Student: The target is osmotically inducible protein OsmC, from unclassified Nitrospirota.

Target sequence: MDEIVEVDVSLDSGMKFIGRDAEGREVVMDAAPEHGGEGAGFKPMALLLISFGTCTAMDAVSIMRKKKQDVARFSIHLKGTRVADHPRVYSKIEVRFVFFGRDLSEEAARRSVELSQEKYCSVGGMLRKAVPIDIKVETRPG

Starting binder: QSPARRAYEIVDDRLLRLYLDRRHYTEAGGPKATIEQYEAEIKALEPVDDGLKAIVDAEEAEEARR

Predicted structure:
């Protein structure tokens, strides 16, 4: 029952790299100019935050939909604090979920995020072993 | 906490976990029979969850009017 996930990362030019999944979808990564790149793509540490935000958002939004909450819009905001010394890891990650919609249940929103963070978000499960993660959940009209 | 609220929280917690179990198991390519077992339990619990939620909402609306 184990799933195998394979990706390829190849140098395109300079310090620009292209990541590809098994279905051929691509993501562009690049270094900042001061590290030999052109800033034409995501830095790896930023992409890590994006993957985390997406992983946990998918859990939370799926629950809200199953609970028949009319989520008109959704955003998730992540802020990672990096230490000064190499390998400059995240020392803290702050996450803010914002659900927009009419008459949303604050209880459902809070529970959807709690369950994702407790068990189901694979990226969160790995990161939580290495870095504190602080969560805020908001619901807003429209 | 009212008995209805306690019952709702137990059922709802199980139901929400079933939704995520099904989603993640499906994404991992799990066997169809296992996915069908999750779906059957969800189908059984959703009306119970709905009924308890209605009771809880009515109780809490009445309390808010005091």
């Amino acid at each position: 029952m184990d799933e195998i996930v394979e990706v390829d990362v190849s140098l395109d030019s300079g310090m620009k790299f292209i990541g590809r999944d098994a279905e051929g979808r691509e993501v562009v990564m690049d270094a900042a100019p001061e590290h030999g790149g052109e800033g034409a793509g995501f830095k790896p540490m930023a992409l890590l935050l994006i993957s985390f935000g997406t992983c946990t958002a998918m859990d939370a939004v799926s629950i809200m939909r199953k609970k028949k909450q009319d989520v008109a819009r959704f955003s998730i905001h992540l802020k990672g604090t990096r230490v000064a010394d190499h390998p400059r890891v995240y020392s803290k990650i702050e996450v803010r979920f914002v659900f927009f919609g009419r008459d949303l249940s604050e209880e459902a929103a809070r529970r959807s995020v709690e369950l994702s963070q407790e068990k189901y978000c694979s990226v969160g499960g790995m990161l939580r072993k290495a870095v504190p993660i602080d969560i805020k959940v908001e619901t807003r009209p429209g | 906490q009212s008995p209805a609220r306690r019952a709702y929280e137990i059922v709802d917690d199980r139901l929400l976990r079933l939704y995520l179990d099904r989603r993640h198991y499906t994404e991992a390519g799990g066997p169809k029979a296992t996915i069908e077992q999750y779906e059957a339990e969800i189908k059984a619990l959703e009306p119970v969850d709905d009924g308890l939620k209605a009771i809880v909402d009515a109780e809490e609306a009445e309390e808010a009017r005091r």

Tutor: All structures and binding outcomes here are computed predictions, not laboratory measurements.

Student: In the binder's first helix, L20 packs against target D59, I63, L115 and Y120, while E27 grazes target E3. L20Y with E27Y: keep or toss?

Tutor: Toss; predicted binding worsens. Y20 keeps those neighbours, adds target S116 and hydrogen-bonds to the S112 backbone, while Y27 makes no steady contact. The larger ring may fit awkwardly, but either substitution could be responsible.

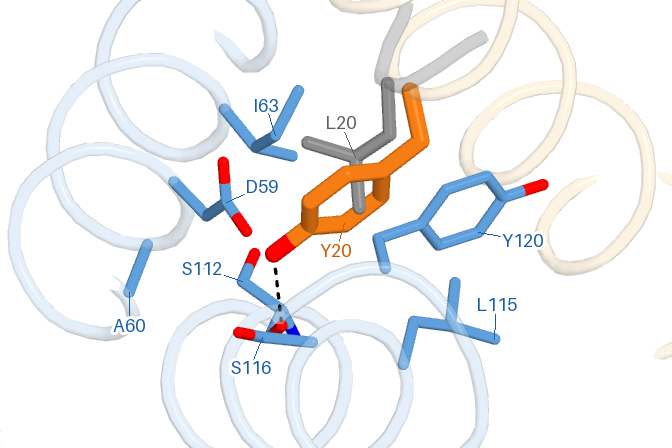
L20Y near target D59, I63, L115 and Y120, with the old side chain gray, the new one orange and target residues blue. The close-ups each come from a single predicted structure, whose polar contacts are dashed; the discussion ignores those that don't recur across predictions.

Student: Binder H24 hydrogen-bonds to target D59 and rests against Y120. Should we expect H24Y to improve binding?

Tutor: Yes, improvement is expected, and this becomes the baseline. Tyrosine keeps both contacts, packs against D59 and adds a hydrogen bond to the Y120 backbone, probably thanks to its longer reach.

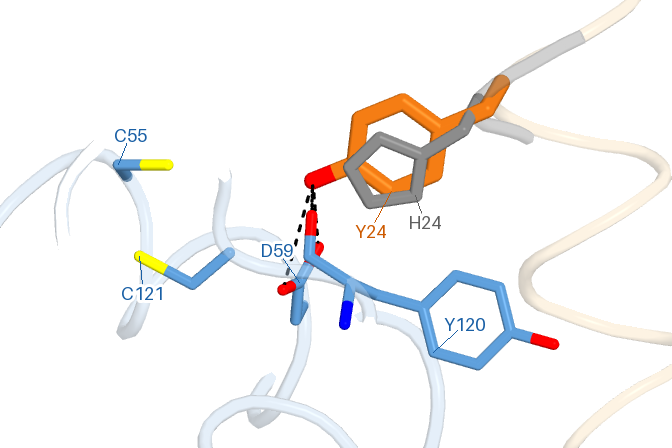
H24Y beside target D59 and Y120.

Student: Binder L16 lies against target I63 and K67. Does L16Q reduce binding?

Tutor: Yes, sharply in the prediction, with no reliable bound arrangement. A polar amide probably suits I63 and the lysine's hydrocarbon stem poorly.

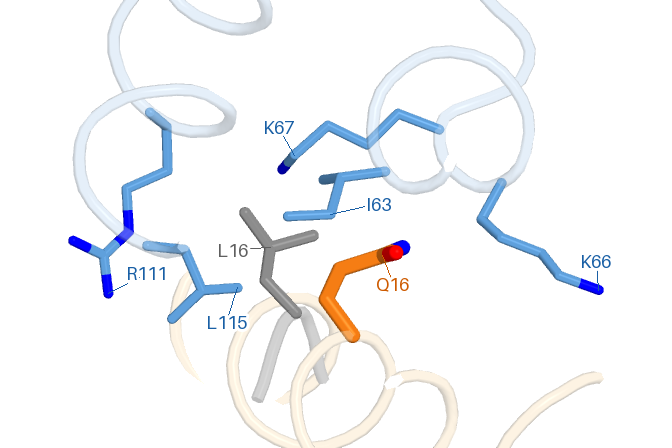
L16Q near target I63 and K67.

Student: Binder D21 both touches and hydrogen-bonds to target Y120. Any penalty from D21Y?

Tutor: Yes, a large predicted penalty, and the binder's placement becomes uncertain. Tyrosine may be too bulky to reproduce the short carboxylate's hydrogen bond.

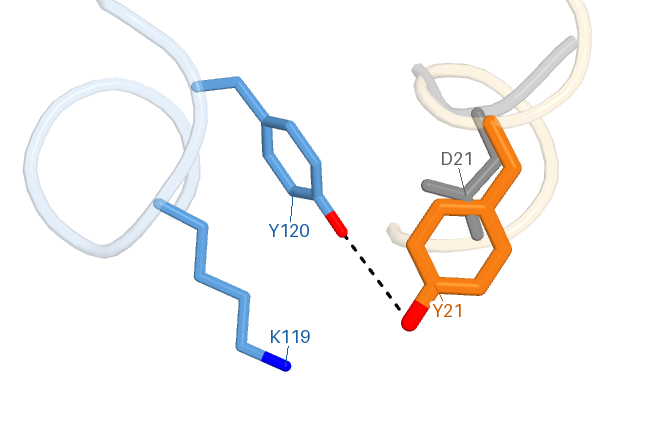
D21Y beside target K119 and Y120.

Student: Binder Y24 packs against target D59 and Y120 and hydrogen-bonds to both. Imagine the baseline with only Y24F. How would affinity compare?

Tutor: Predicted affinity is lower. Phenylalanine preserves the packing but loses both hydrogen bonds, suggesting that the hydroxyl matters.

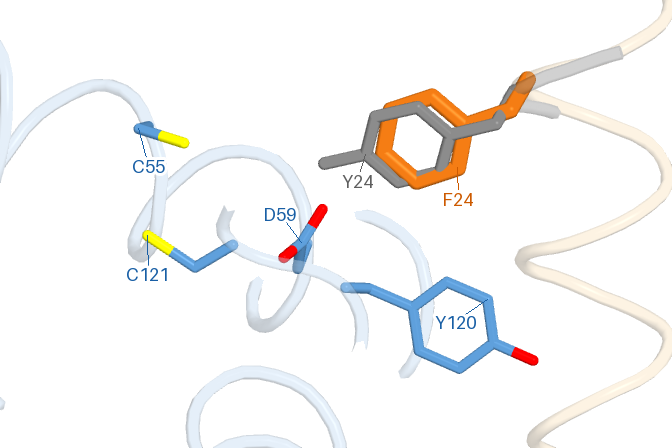
Y24F beside target D59 and Y120.

Student: Binder R5 forms a salt bridge with target E107, and L20 sits among D59, I63, L115 and Y120. What affinity change is expected for R5Q with L20V?

Tutor: A large predicted decrease, leaving no trustworthy pose. Glutamine removes the charge and valine may underfill the site, though this trial cannot separate the two.

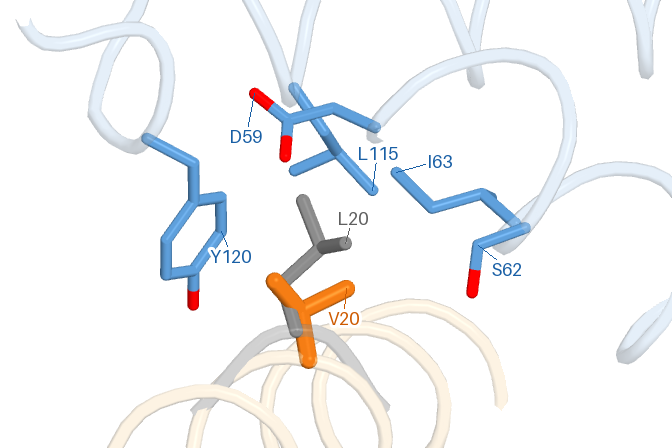
L20V near target D59, I63, L115 and Y120.

Student: Back to binder Y24 and its bonds to target D59 and Y120. Y24L: keep or toss?

Tutor: Toss; predicted binding worsens greatly. Leucine touches only Y120, and binder R17 loses a backbone hydrogen bond with that residue. Since phenylalanine costs less, the ring seems to matter as well as the hydroxyl.

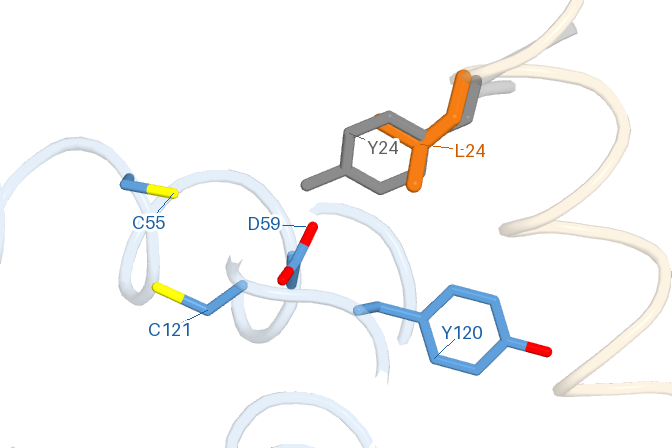
Y24L beside target D59 and Y120.

Student: Binder R17 pairs with target E118, lies near positive K119, and contacts L115 and Y120. Y24 spans target D59 and Y120. Should R17H with Y24H improve the binder?

Tutor: No, expect a decline. H17 loses the E118 salt bridge, while H24 gives up the D59 packing and the bond to the Y120 backbone. Histidine has already fared worse than tyrosine at 24, so R17H's own effect is unclear.

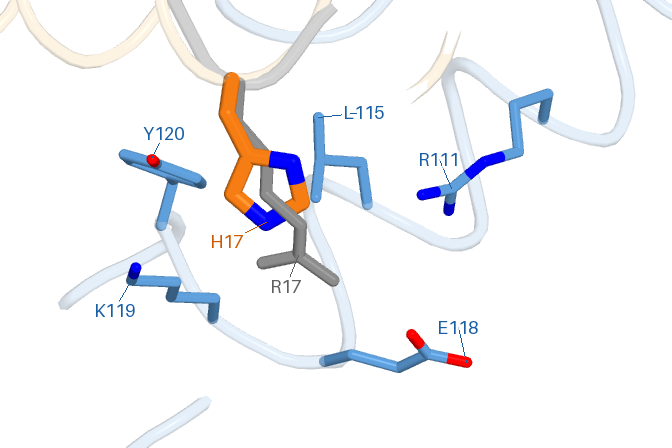
R17H near target L115, E118, K119 and Y120.

Student: Binder R23 packs against target M58 and S62 and forms a salt bridge with D59. Does R23Q reduce binding?

Tutor: Yes, predicted binding falls. Glutamine makes only a hydrogen bond to S62, and binder Y24 loses its bond to the Y120 backbone. A neutral amide probably cannot replace arginine's charge and reach.

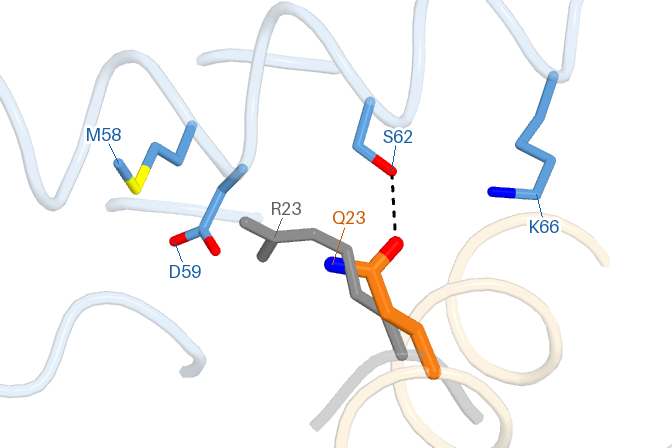
R23Q near target M58, D59 and S62.

Student: Binder Y19 leans on target K66. Any penalty from Y19K?

Tutor: Yes, a heavy predicted one, with no dependable pose. A ring can lie along a lysine's stem, whereas another lysine probably repels target K66 and K67.

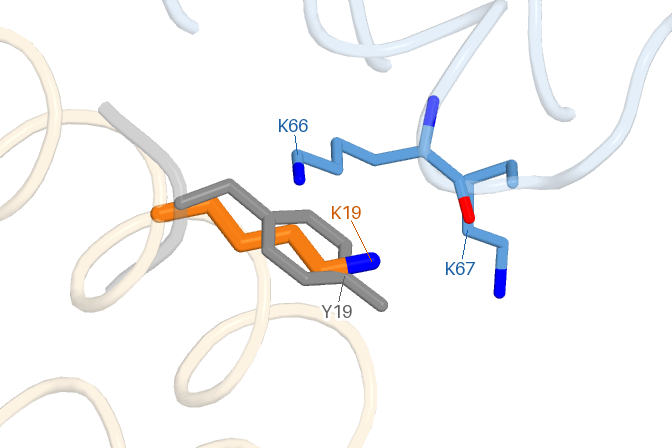
Y19K overlaid on the baseline's pose, beside target K66 and K67.

Student: Binder P31 is in a loop, with no steady target contact. How would affinity compare with P31D alone?

Tutor: Predicted affinity is higher, making this the new baseline. D31 has no steady contact either. Elsewhere, binder Y19 gains packing against target K67, and R17 loses its backbone bond with target Y120. These contacts don't clearly explain the gain; the loop may influence how the helices sit.

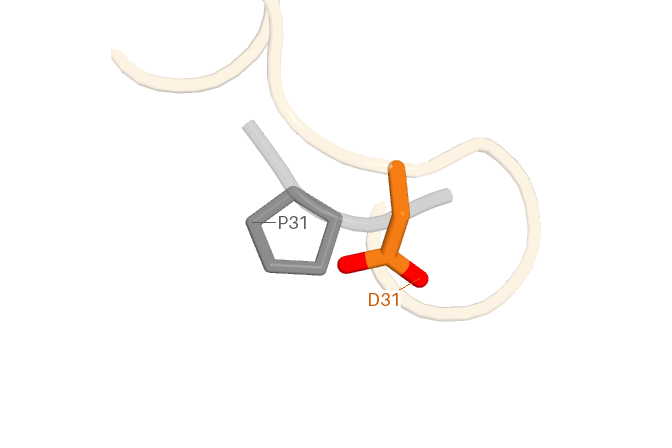
P31D, with no target residue close enough to draw.

Student: Binder R22 and T26, in the first helix, make no steady target contact in this baseline. What change is expected for R22Q with T26S?

Tutor: An increase in predicted affinity, so both join the baseline. Q22 brushes target K66, S26 stays clear, and binder Y19 gains a hydrogen bond to the K66 backbone. Removing a positive charge near K66 may help, but neither substitution can be credited alone.

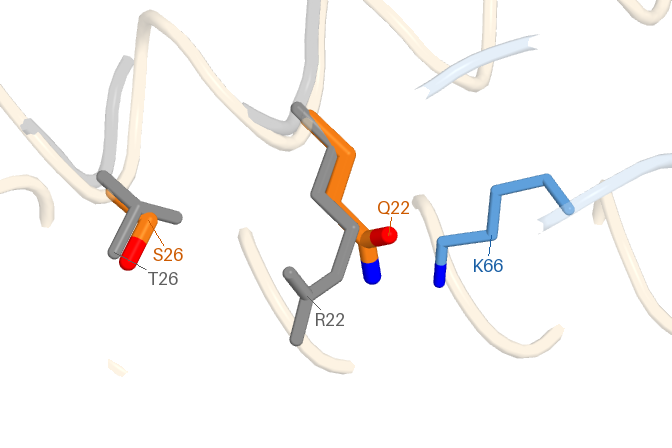
R22Q and T26S, with target K66.

Student: Binder L16 now packs against target I63, K67 and R111. L16Q on this baseline: keep or toss?

Tutor: Toss; predicted binding worsens, though less severely than before. Glutamine stays against I63 and K67 but loses R111. Both trials suggest a preference for a hydrophobic side chain here.

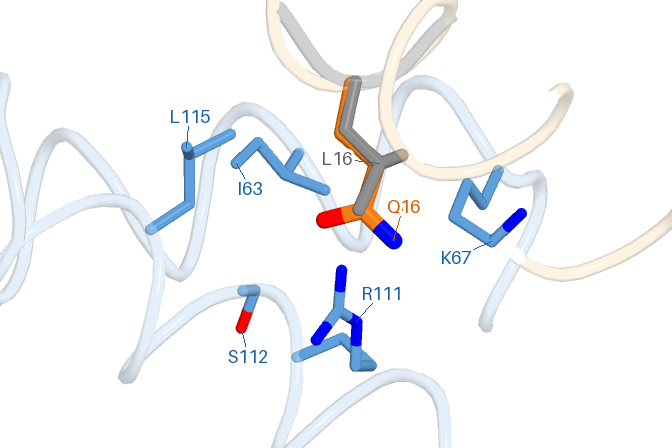
L16Q near target I63, K67 and R111.

Student: Binder R23 currently touches target M58 and pairs with D59. Should we expect R23T to improve binding?

Tutor: No, expect a decline. Threonine loses both contacts and only skims target S62 and K66. As with glutamine, the missing salt bridge is a likely cause.

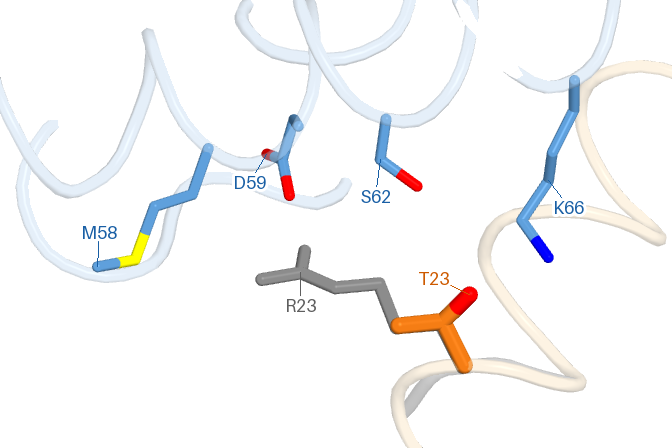
R23T near target M58, D59, S62 and K66.

Student: Binder L20 contacts target D59, I63, L115 and Y120, and R23 contacts M58 and D59. Does L20I with R23K reduce binding?

Tutor: Yes, predicted binding drops steeply. Isoleucine loses L115, while lysine keeps the D59 salt bridge but trades M58 for S62. Preserving hydrophobicity and charge is evidently not enough; shape may matter at either position.

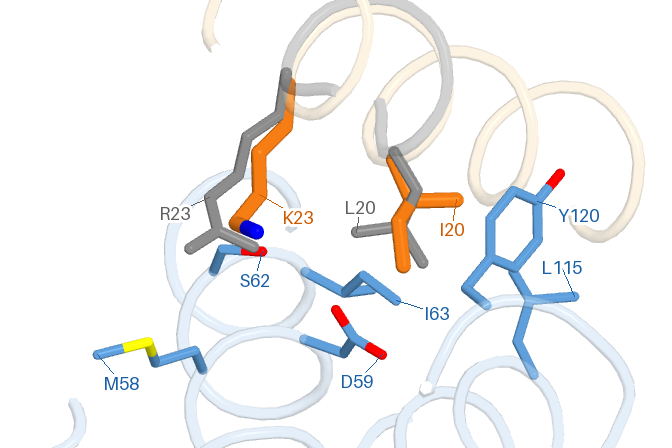
L20I and R23K near target M58, D59, I63, L115 and Y120.

Student: Binder D49, on the second helix, forms a salt bridge with target K67, and L20 has its same neighbours. Any penalty from L20H with D49L?

Tutor: Yes, a large predicted penalty, and no convincing pose emerges. A polar ring beside target I63 and L115 could be responsible, as could removing K67's acidic partner.

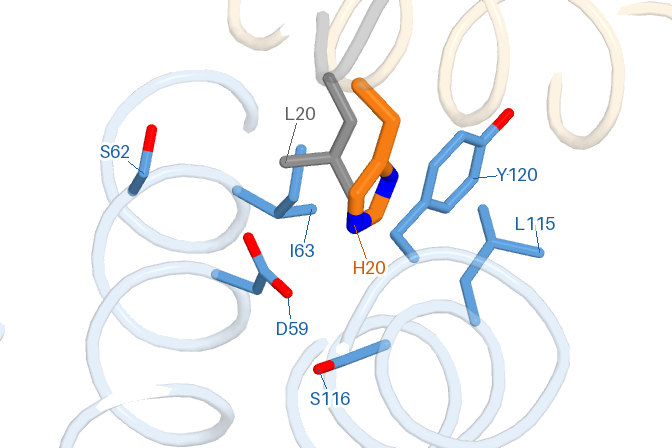
L20H near target D59, I63, L115 and Y120.

Student: Imagine only L20F, in that site between target D59, I63, L115 and Y120. How would affinity compare?

Tutor: Predicted affinity is much lower. Phenylalanine keeps those contacts and adds target S116, but binder L16 shifts from target I63 to L115. The ring may disturb the neighbouring packing. The earlier tyrosine variant loses less, perhaps through its extra hydrogen bond, although its baseline and accompanying substitution differ.

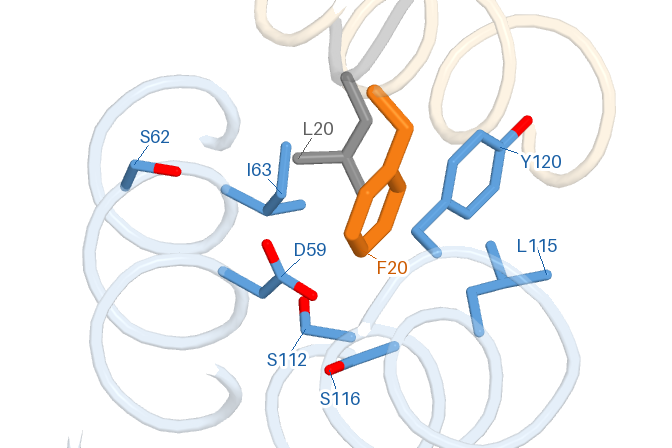
L20F near target I63, L115, S116 and Y120.

Student: Binder R5 pairs with target E107. What affinity change is expected for R5A?

Tutor: A predicted decrease. Alanine makes no steady contact, and binder E9 no longer sits near the like-charged E107. Losing the salt bridge apparently outweighs any relief from that repulsion.

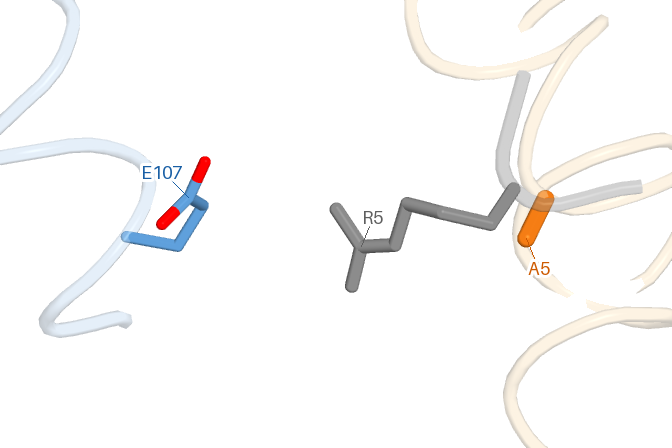
R5A near target E107.

Student: Which design is best overall?

Tutor: The one carrying H24Y, P31D, R22Q and T26S. It is predicted to bind far better than the starting binder, with a confidently modelled interface.

Final sequence: QSPARRAYEIVDDRLLRLYLDQRYYSEAGGDKATIEQYEAEIKALEPVDDGLKAIVDAEEAEEARR

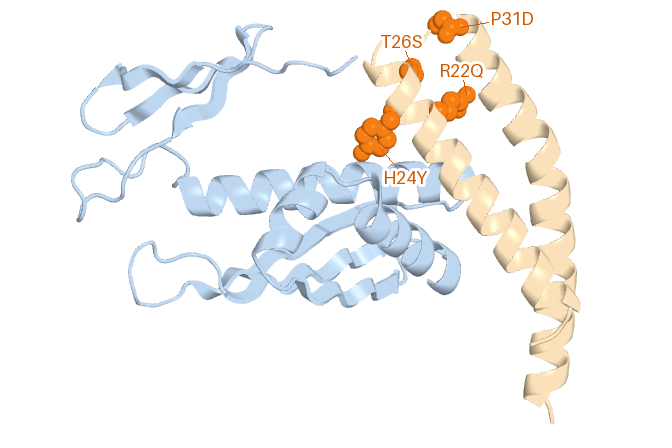
The final complex, with the target pale blue, the binder pale orange and side chains that differ from the start as orange spheres.

Student: What does this target want from a binder?

Tutor: The predictions favor a helix that lays leucines 16 and 20 against target I63, with L20 also reaching L115 and Y120. Every variant replacing either fares worse, although only phenylalanine is tried alone at 20.

They favor tyrosine at binder 24, packing on target D59 and Y120 and hydrogen-bonding to D59; its bond to the Y120 backbone is absent from the final model. Binder Y19 suits target K66 and K67, and the small, acidic D21 suits Y120.

Around this core, they favor complementary charges: binder R23 with target D59, and R5 with E107. Binder D12 and D49 also pair with target K67, D13 with R111, and R17 with E118, though none is tested alone. Aspartate at loop position 31 and the Q22/S26 pair are favored despite little direct contact.

The predictions argue against polar replacements for the leucines, rings at 20 or 21, lysine at 19, losing the ring or hydroxyl at 24, and neutralizing R5 or R23.